The surface that this binder covers on its target, a bacterial NUDIX hydrolase, is a patch of strands and helices rich in aliphatic and aromatic side chains, bordered by loops that carry several charged groups. The binder is a 70-residue minibinder that lays two helices across it.

Target sequence: MTHWSERFRAIVSVYLILLNDQGDVLLLRRSNTGYKDGELGLPAGHVDGEEELMQAMQREAQEEVGIDLDPADLSLAHVMHRYCGDHERLDFFFTARKWSGEPSNCERDKCSELIWAPMDQLPEDVIDYYRQAFEKIREGEVYSAFDWADKIR

Starting binder: HSREERAQRILYAIMDLVSDRQRFGRRAERREEQGEDGEDEEAYERQLDFFERALRQLLDQLARVQAQSQ

Co-folded model of the target and the binder:
Amino acid sequence: MTHWSERFRAIVSVYLILLNDQGDVLLLRRSNTGYKDGELGLPAGHVDGEEELMQAMQREAQEEVGIDLDPADLSLAHVMHRYCGDHERLDFFFTARKWSGEPSNCERDKCSELIWAPMDQLPEDVIDYYRQAFEKIREGEVYSAFDWADKIR
Amino acid sequence: HSREERAQRILYAIMDLVSDRQRFGRRAERREEQGEDGEDEEAYERQLDFFERALRQLLDQLARVQAQSQ
């Protein structure tokens, strides 16, 4: 059996980069989650078993911001391999420019506001690995690693 | 194919492989909850090792393709 330190058992999550006609991205301010509260993030969540990543993205978009996404309108833009100390993550970022419904706050116990912000001028309080993902996507890169320098400490 | 097309193909292959791994893990969890045992555990670990190696290879391949276009 492979030693635990060599096992790759990443937690998989999907993240929505929803872009309007002005090129602004939809951000959600975290509240009462116990993690990075007060900072800005994206509609996101873990992938359930037996669910494809695009299906998970559709589900999270509906649950968190109340919109319907056609799979044909989702594009996989980036995968981030993130080191988190005691585990690894694969973060899949999807872009969408078309949807049905108006984004609204569907999880008021975990989200205090929705804001639209220019993707090339993000607010200072956007979560750091989201900021890296946006920067890399703007540079035309589809892959990045995050926080791996901490592993060698 | 262009660098961008190759990178996008690898990116989507990573997504597909991750989807397969997630489905496999959930089915194994349901079997364990239902009391299935023994030999399934060894097969389960071998399949997880396969997914993990394949994922690391694809991630490395994607990183290399991305760097080659520079």

All structures and outcomes here come from a prediction model, and none is confirmed by experiment. Each mutant is made from the best binder so far, called the incumbent, and is compared with it.

We begin with tyrosine in place of the binder's Glu52, in helix 2, and the mutant is predicted to underperform the incumbent by a wide margin. The glutamate lies against target Arg7 and Phe8 and hydrogen bonds to the Phe8 backbone. With tyrosine, the model cannot place the binder reliably. A bulky, neutral ring may fit poorly where a carboxylate meets the backbone of a positively charged loop.

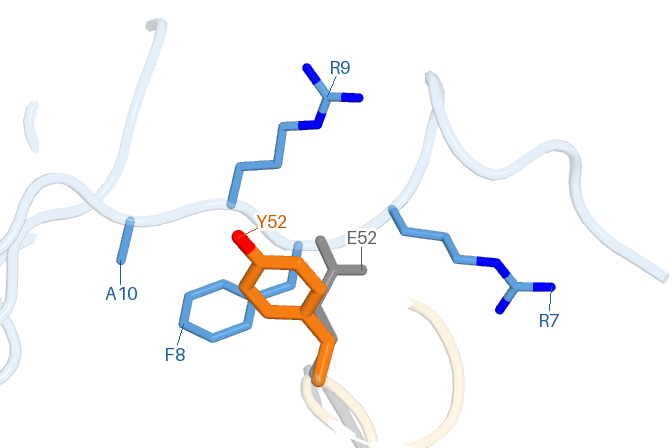
Tyrosine (orange) in place of binder Glu52 (gray), with target Arg7, Phe8, Arg9 and Ala10 in blue. These views use one predicted model apiece and draw its polar contacts as dashes; the text goes by what most predictions agree on, which may be fewer bonds.

Valine in place of Tyr12, in helix 1, is expected to make the binder far less potent. The tyrosine rests on target Leu76 and hydrogen bonds to its backbone, whereas the mutant has no dependable binding position. Valine is short, has no hydroxyl and is a poor helix former, any of which could contribute.

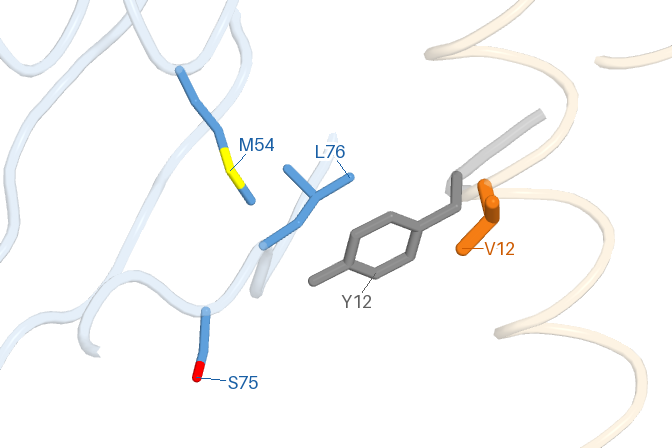
Valine in place of Tyr12, with target Met54, Ser75 and Leu76.

With tyrosine in place of Gln22, in helix 1, the target is predicted to be engaged far worse. Glutamine touches target Val12 and hydrogen bonds to the backbone of target Val47. The mutant complex is too uncertain to read, but a rigid ring probably cannot reproduce the bond made by a slender, flexible amide.

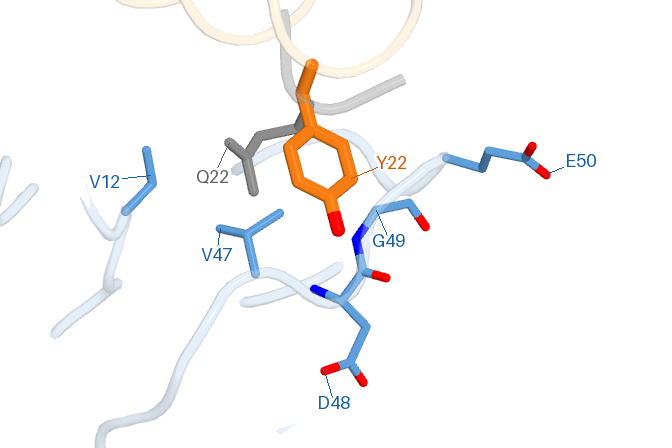
Tyrosine in place of Gln22, with target Val12 and the loop from Val47 to Glu50.

With alanine in place of Leu11, in helix 1, the modelled binder grips the target better. Leucine sits against target Leu76, Val79 and Val142, while alanine only grazes the first two. Elsewhere, binder Met15 gains contact with target Phe92, and binder Arg21 hydrogen bonds to the backbone of target Phe8. Removing bulk may let the whole helix settle more favorably. This mutant becomes the incumbent.

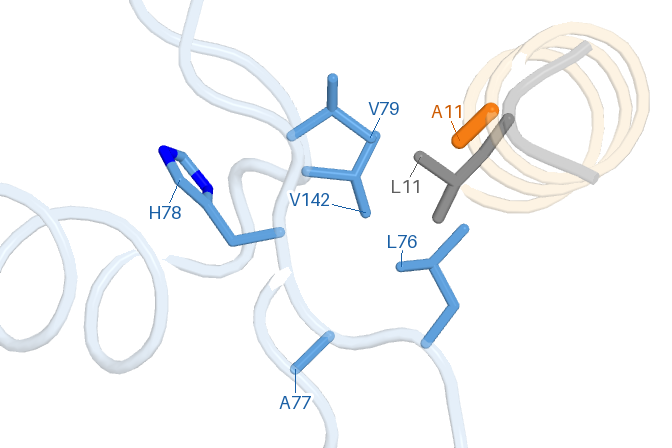
Alanine in place of Leu11, with target Leu76, Val79 and Val142.

Valine in place of the new Ala11 ranks far below the incumbent in the prediction. Alanine's light touch on target Leu76 and Val79 gives way to a complex that the model cannot settle. Since alanine beats both leucine and valine, the likely reading is that this position has room for only a small side chain, however hydrophobic its surroundings.

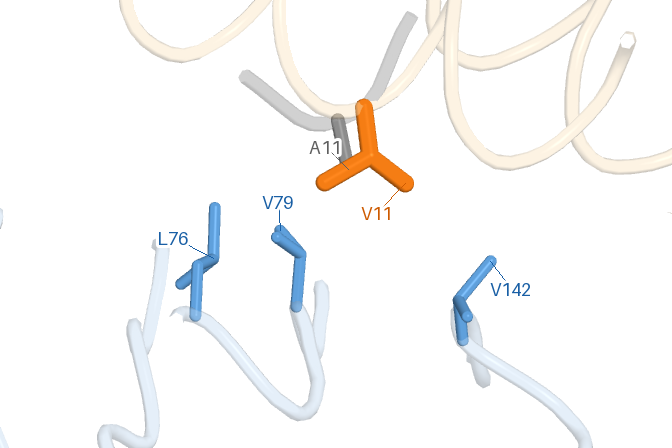
Valine in place of Ala11, with target Leu76, Val79 and Val142.

Should glutamine stand in place of Arg56, in helix 2, recognition of the target is predicted to deteriorate sharply. Arginine lies along target Phe8 and forms a salt bridge with target Glu88. Glutamine, shorter and neutral, keeps neither contact. Binder Gln22 picks up its bond to target Val47 and binder Leu55 meets target Leu90, but these gains apparently do not compensate.

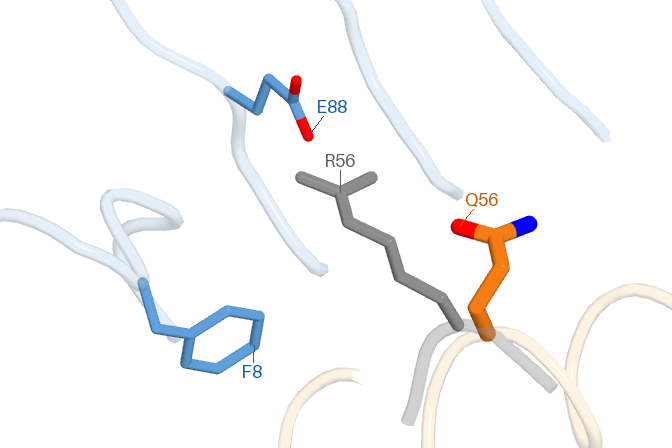
Glutamine in place of Arg56, with target Phe8 and Glu88.

Phenylalanine in place of Leu62, in helix 2, is assessed next, and its computed performance falls far short of the incumbent's. Leucine nestles against target Tyr143, and no trustworthy arrangement emerges for the mutant. Two aromatic rings can pair well, but here the larger side chain may simply lack room.

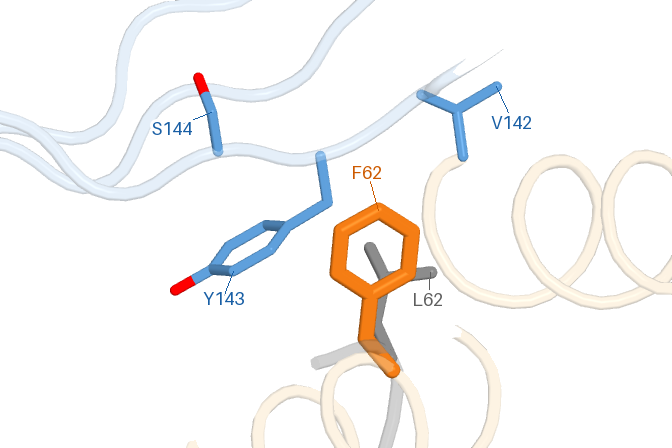
Phenylalanine in place of Leu62, overlaid on the incumbent's pose, with target Val142, Tyr143 and Ser144.

Lysine in place of Glu45, in helix 2, is predicted to leave the binder much less potent. The glutamate's salt bridge to target Arg7 disappears, and lysine finds no lasting partner. Binder Arg21 also loses its bond to target Phe8, although binder Gln22 and Leu55 gain contacts with target Val47 and Leu90. A positive charge near the target's arginine is a plausible cause.

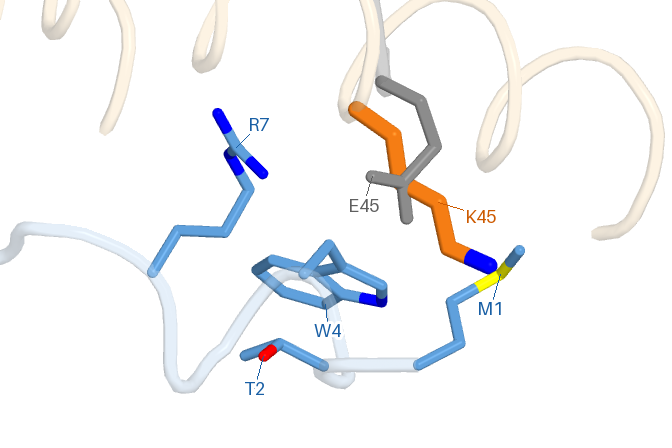
Lysine in place of Glu45, with target Met1, Thr2, Trp4 and Arg7.

With arginine in place of Gln66, near the end of helix 2, modelled engagement of the target is far worse. Glutamine contacts target Glu141 and Tyr143 and hydrogen bonds to the backbones of target Val142 and Tyr143. Arginine stays on Glu141 and forms a salt bridge with it, but loses the backbone bonds and approaches the like charge of target Lys136. The new ion pair seems a poor trade.

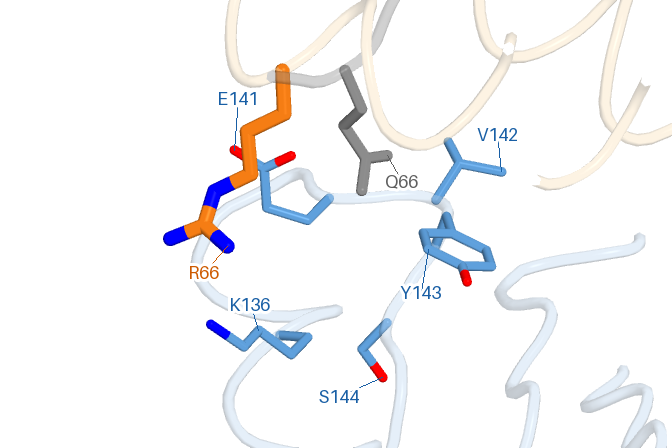
Arginine in place of Gln66, with target Lys136 and Glu141 through Ser144.

With methionine in place of Ala63, in helix 2, the predicted grip is weaker. Both side chains touch target Tyr143, so the longer one adds no partner, and binder Arg21 loses its bond to the target Phe8 backbone. The local contacts do not explain the decline.

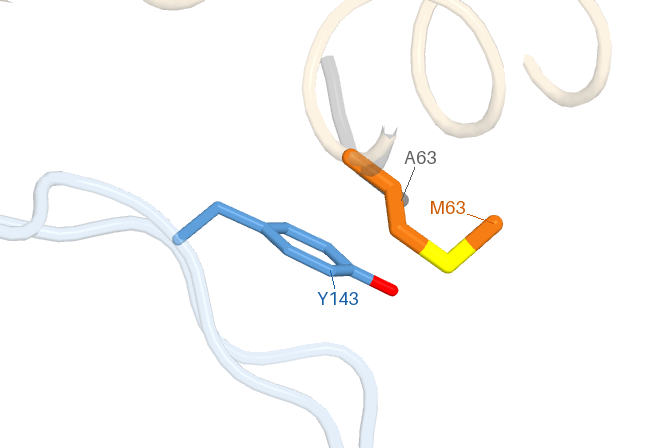
Methionine in place of Ala63, with target Tyr143.

The prediction puts phenylalanine in place of Gly25, in helix 1, above the incumbent. Glycine makes a backbone hydrogen bond to target Trp4, while phenylalanine has no consistent contact with the target. The gains lie nearby: binder Ser19 hydrogen bonds to target Glu52, and binder Gln22 touches target Val12 and bonds to the Val47 backbone. The benefit may be indirect, since replacing a flexible glycine tends to steady a helix. The incumbent now carries both Ala11 and Phe25.

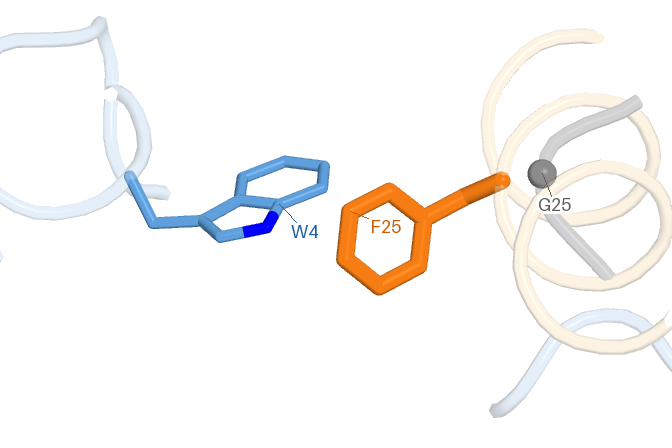
Phenylalanine in place of Gly25, with target Trp4.

If alanine is put in place of Gln66, recognition is expected to deteriorate greatly. Alanine still touches target Tyr143 but gives up target Glu141 and both backbone hydrogen bonds. Binder Arg3 gains a salt bridge to Glu141 and binder Val18 meets target Leu53, without rescuing the mutant. Arginine and alanine both lose the backbone bonds, which suggests that these are what glutamine chiefly supplies.

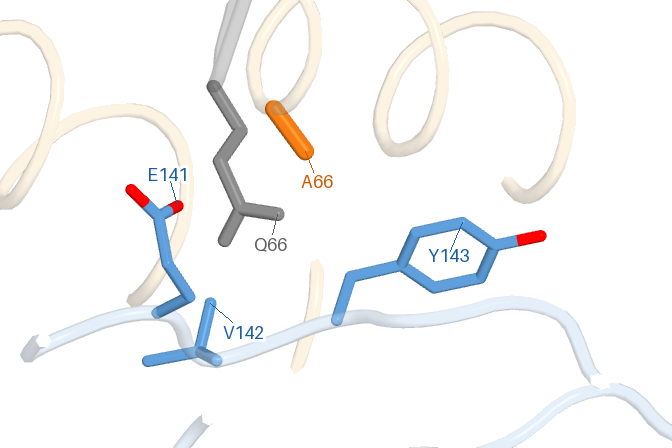
Alanine in place of Gln66, with target Glu141, Val142 and Tyr143.

Assessed with leucine in place of Gln22, the binder greatly underperforms the incumbent in the model. Leucine keeps the packing against target Val12 and Val47 but cannot hydrogen bond to the Val47 backbone. Binder Glu52 and Arg56 also come away from target Phe8, while binder Ala28 and Glu32 reach target Trp4. Together with the tyrosine mutant, this points to a need for the amide at position 22.

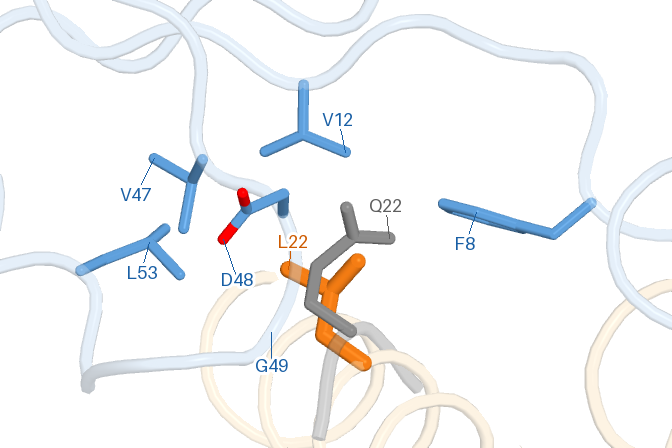
Leucine in place of Gln22, with target Phe8, Val12, Val47 and Leu53.

Asparagine in place of Glu45 is predicted to leave the binder about equally potent. In the present incumbent the glutamate no longer holds a steady contact with the target, and neither does asparagine. Removing this charge may be harmless where reversing it is costly, although the lysine mutant comes from an earlier incumbent. Glu45 stays.

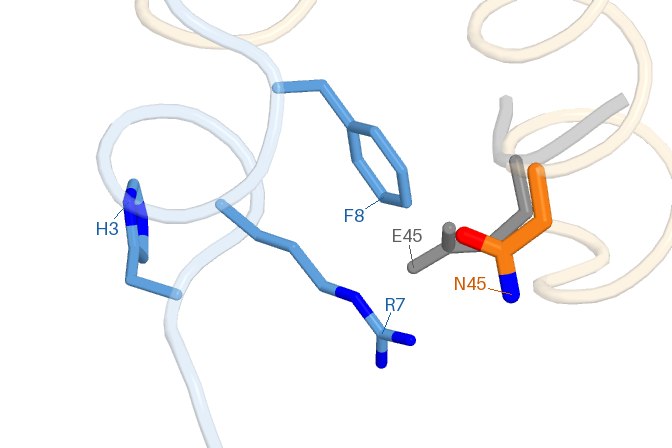
Asparagine in place of Glu45, with target His3, Arg7 and Phe8.

With phenylalanine in place of Tyr44, in helix 2, the target is engaged about as well as before in the model. Tyrosine has no regular partner, whereas phenylalanine touches target Trp4. Binder Ala28 also meets Trp4, and binder Glu32 hydrogen bonds to target His3 and Trp4. These peripheral contacts appear to add little, and the mutation is not carried forward.

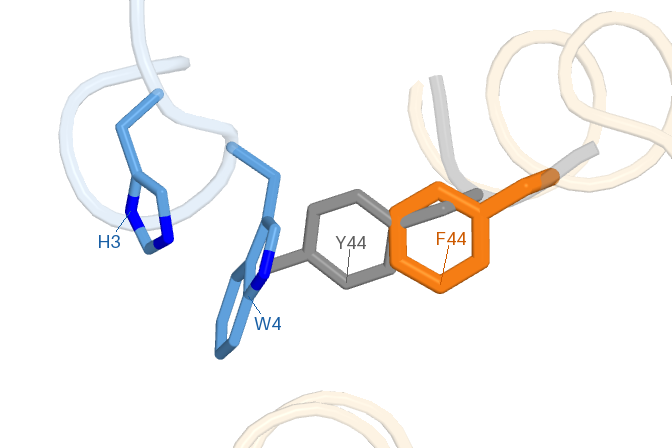
Phenylalanine in place of Tyr44, with target His3 and Trp4.

With lysine in place of Arg26, in helix 1, the computed grip is about the same. Arginine lies over target Gly49 and Glu50 and forms a salt bridge with Glu50. Lysine covers both residues plus target Asp48, and moves the salt bridge to that aspartate. This acidic loop seems to accept either positive side chain, and the incumbent keeps its arginine.

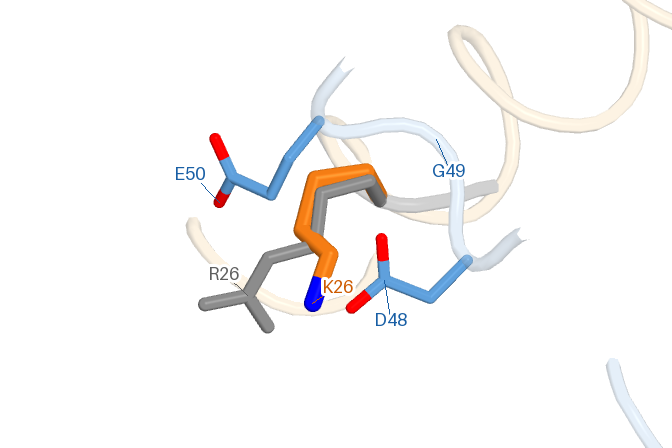
Lysine in place of Arg26, with target Asp48, Gly49 and Glu50.

Methionine in place of Tyr12 is computed to rank below the incumbent. It preserves the packing against target Leu76 but not the hydrogen bond to its backbone. Binder Phe25 gains contact with target Arg9, while binder Glu52 and Arg56 lose theirs with target Phe8. Hydrophobic contact appears to be only part of the tyrosine's contribution.

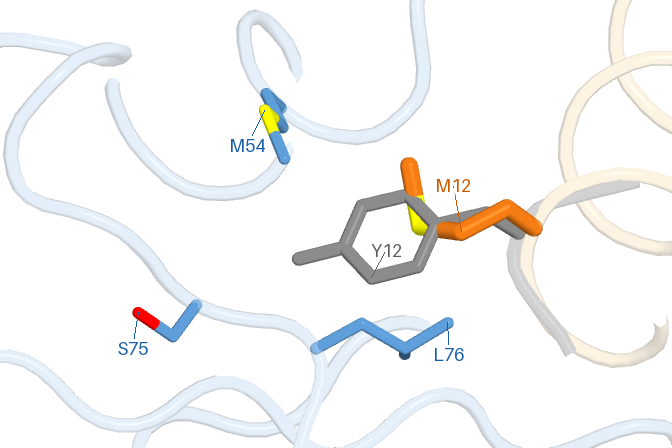
Methionine in place of Tyr12, with target Met54, Ser75 and Leu76.

Should histidine stand in place of Tyr12, predicted recognition deteriorates. Histidine also touches target Leu76 without bonding to its backbone. Binder Ala11 gains contact with target Val142, but binder Gln22 leaves target Val12 and binder Arg30 loses its salt bridge to target Glu50. Of the four side chains seen here, tyrosine alone seems to combine packing with a polar group that reaches the backbone.

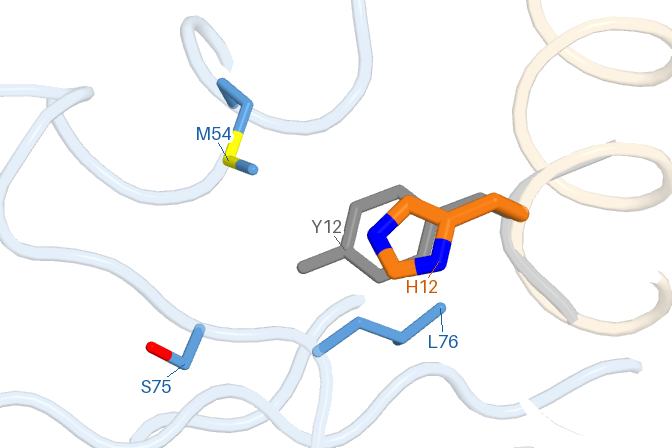
Histidine in place of Tyr12, with target Met54, Ser75 and Leu76.

The best design overall therefore has alanine in place of Leu11 and phenylalanine in place of Gly25. It is predicted to bind far better than the starting binder, and its interface is modelled with confidence.

Final binder: HSREERAQRIAYAIMDLVSDRQRFFRRAERREEQGEDGEDEEAYERQLDFFERALRQLLDQLARVQAQSQ

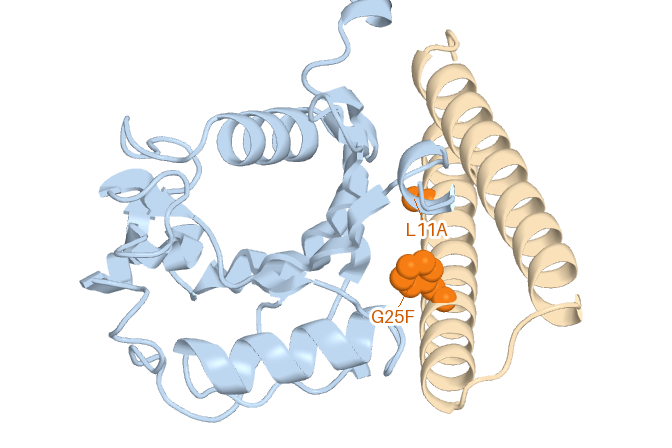
The final complex, with the target in pale blue, the binder in pale orange and the changed side chains, Ala11 and Phe25, as orange spheres.

For this target, the predictions favor a hydrophobic center surrounded by well-placed polar groups. On helix 1, binder Ile14, Met15 and Val18 cover the patch around target Phe92. On helix 2, binder Leu55 meets target Phe8, while binder Leu59, Leu62 and Ala63 gather around target Tyr143. Most of this core is untested by mutation, but the larger side chains tried at positions 62 and 63 are disfavored. Position 11 does best with little bulk, and position 25 prefers phenylalanine to glycine, perhaps for the sake of the helix.

The predictions also favor side chains that hydrogen bond to the target's backbone: binder Tyr12 to Leu76, binder Gln22 to Val47, and binder Gln66 to Val142 and Tyr143. Every replacement tried at these positions fares worse, even when packing survives. Charges are best kept complementary, with binder Arg56 facing target Glu88 and either arginine or lysine at position 26 facing the acidic loop. The changes to avoid, by the same predictions, are lysine at position 45 near target Arg7, tyrosine at binder position 52, and giving up one of those three side chains for packing alone or for a new salt bridge.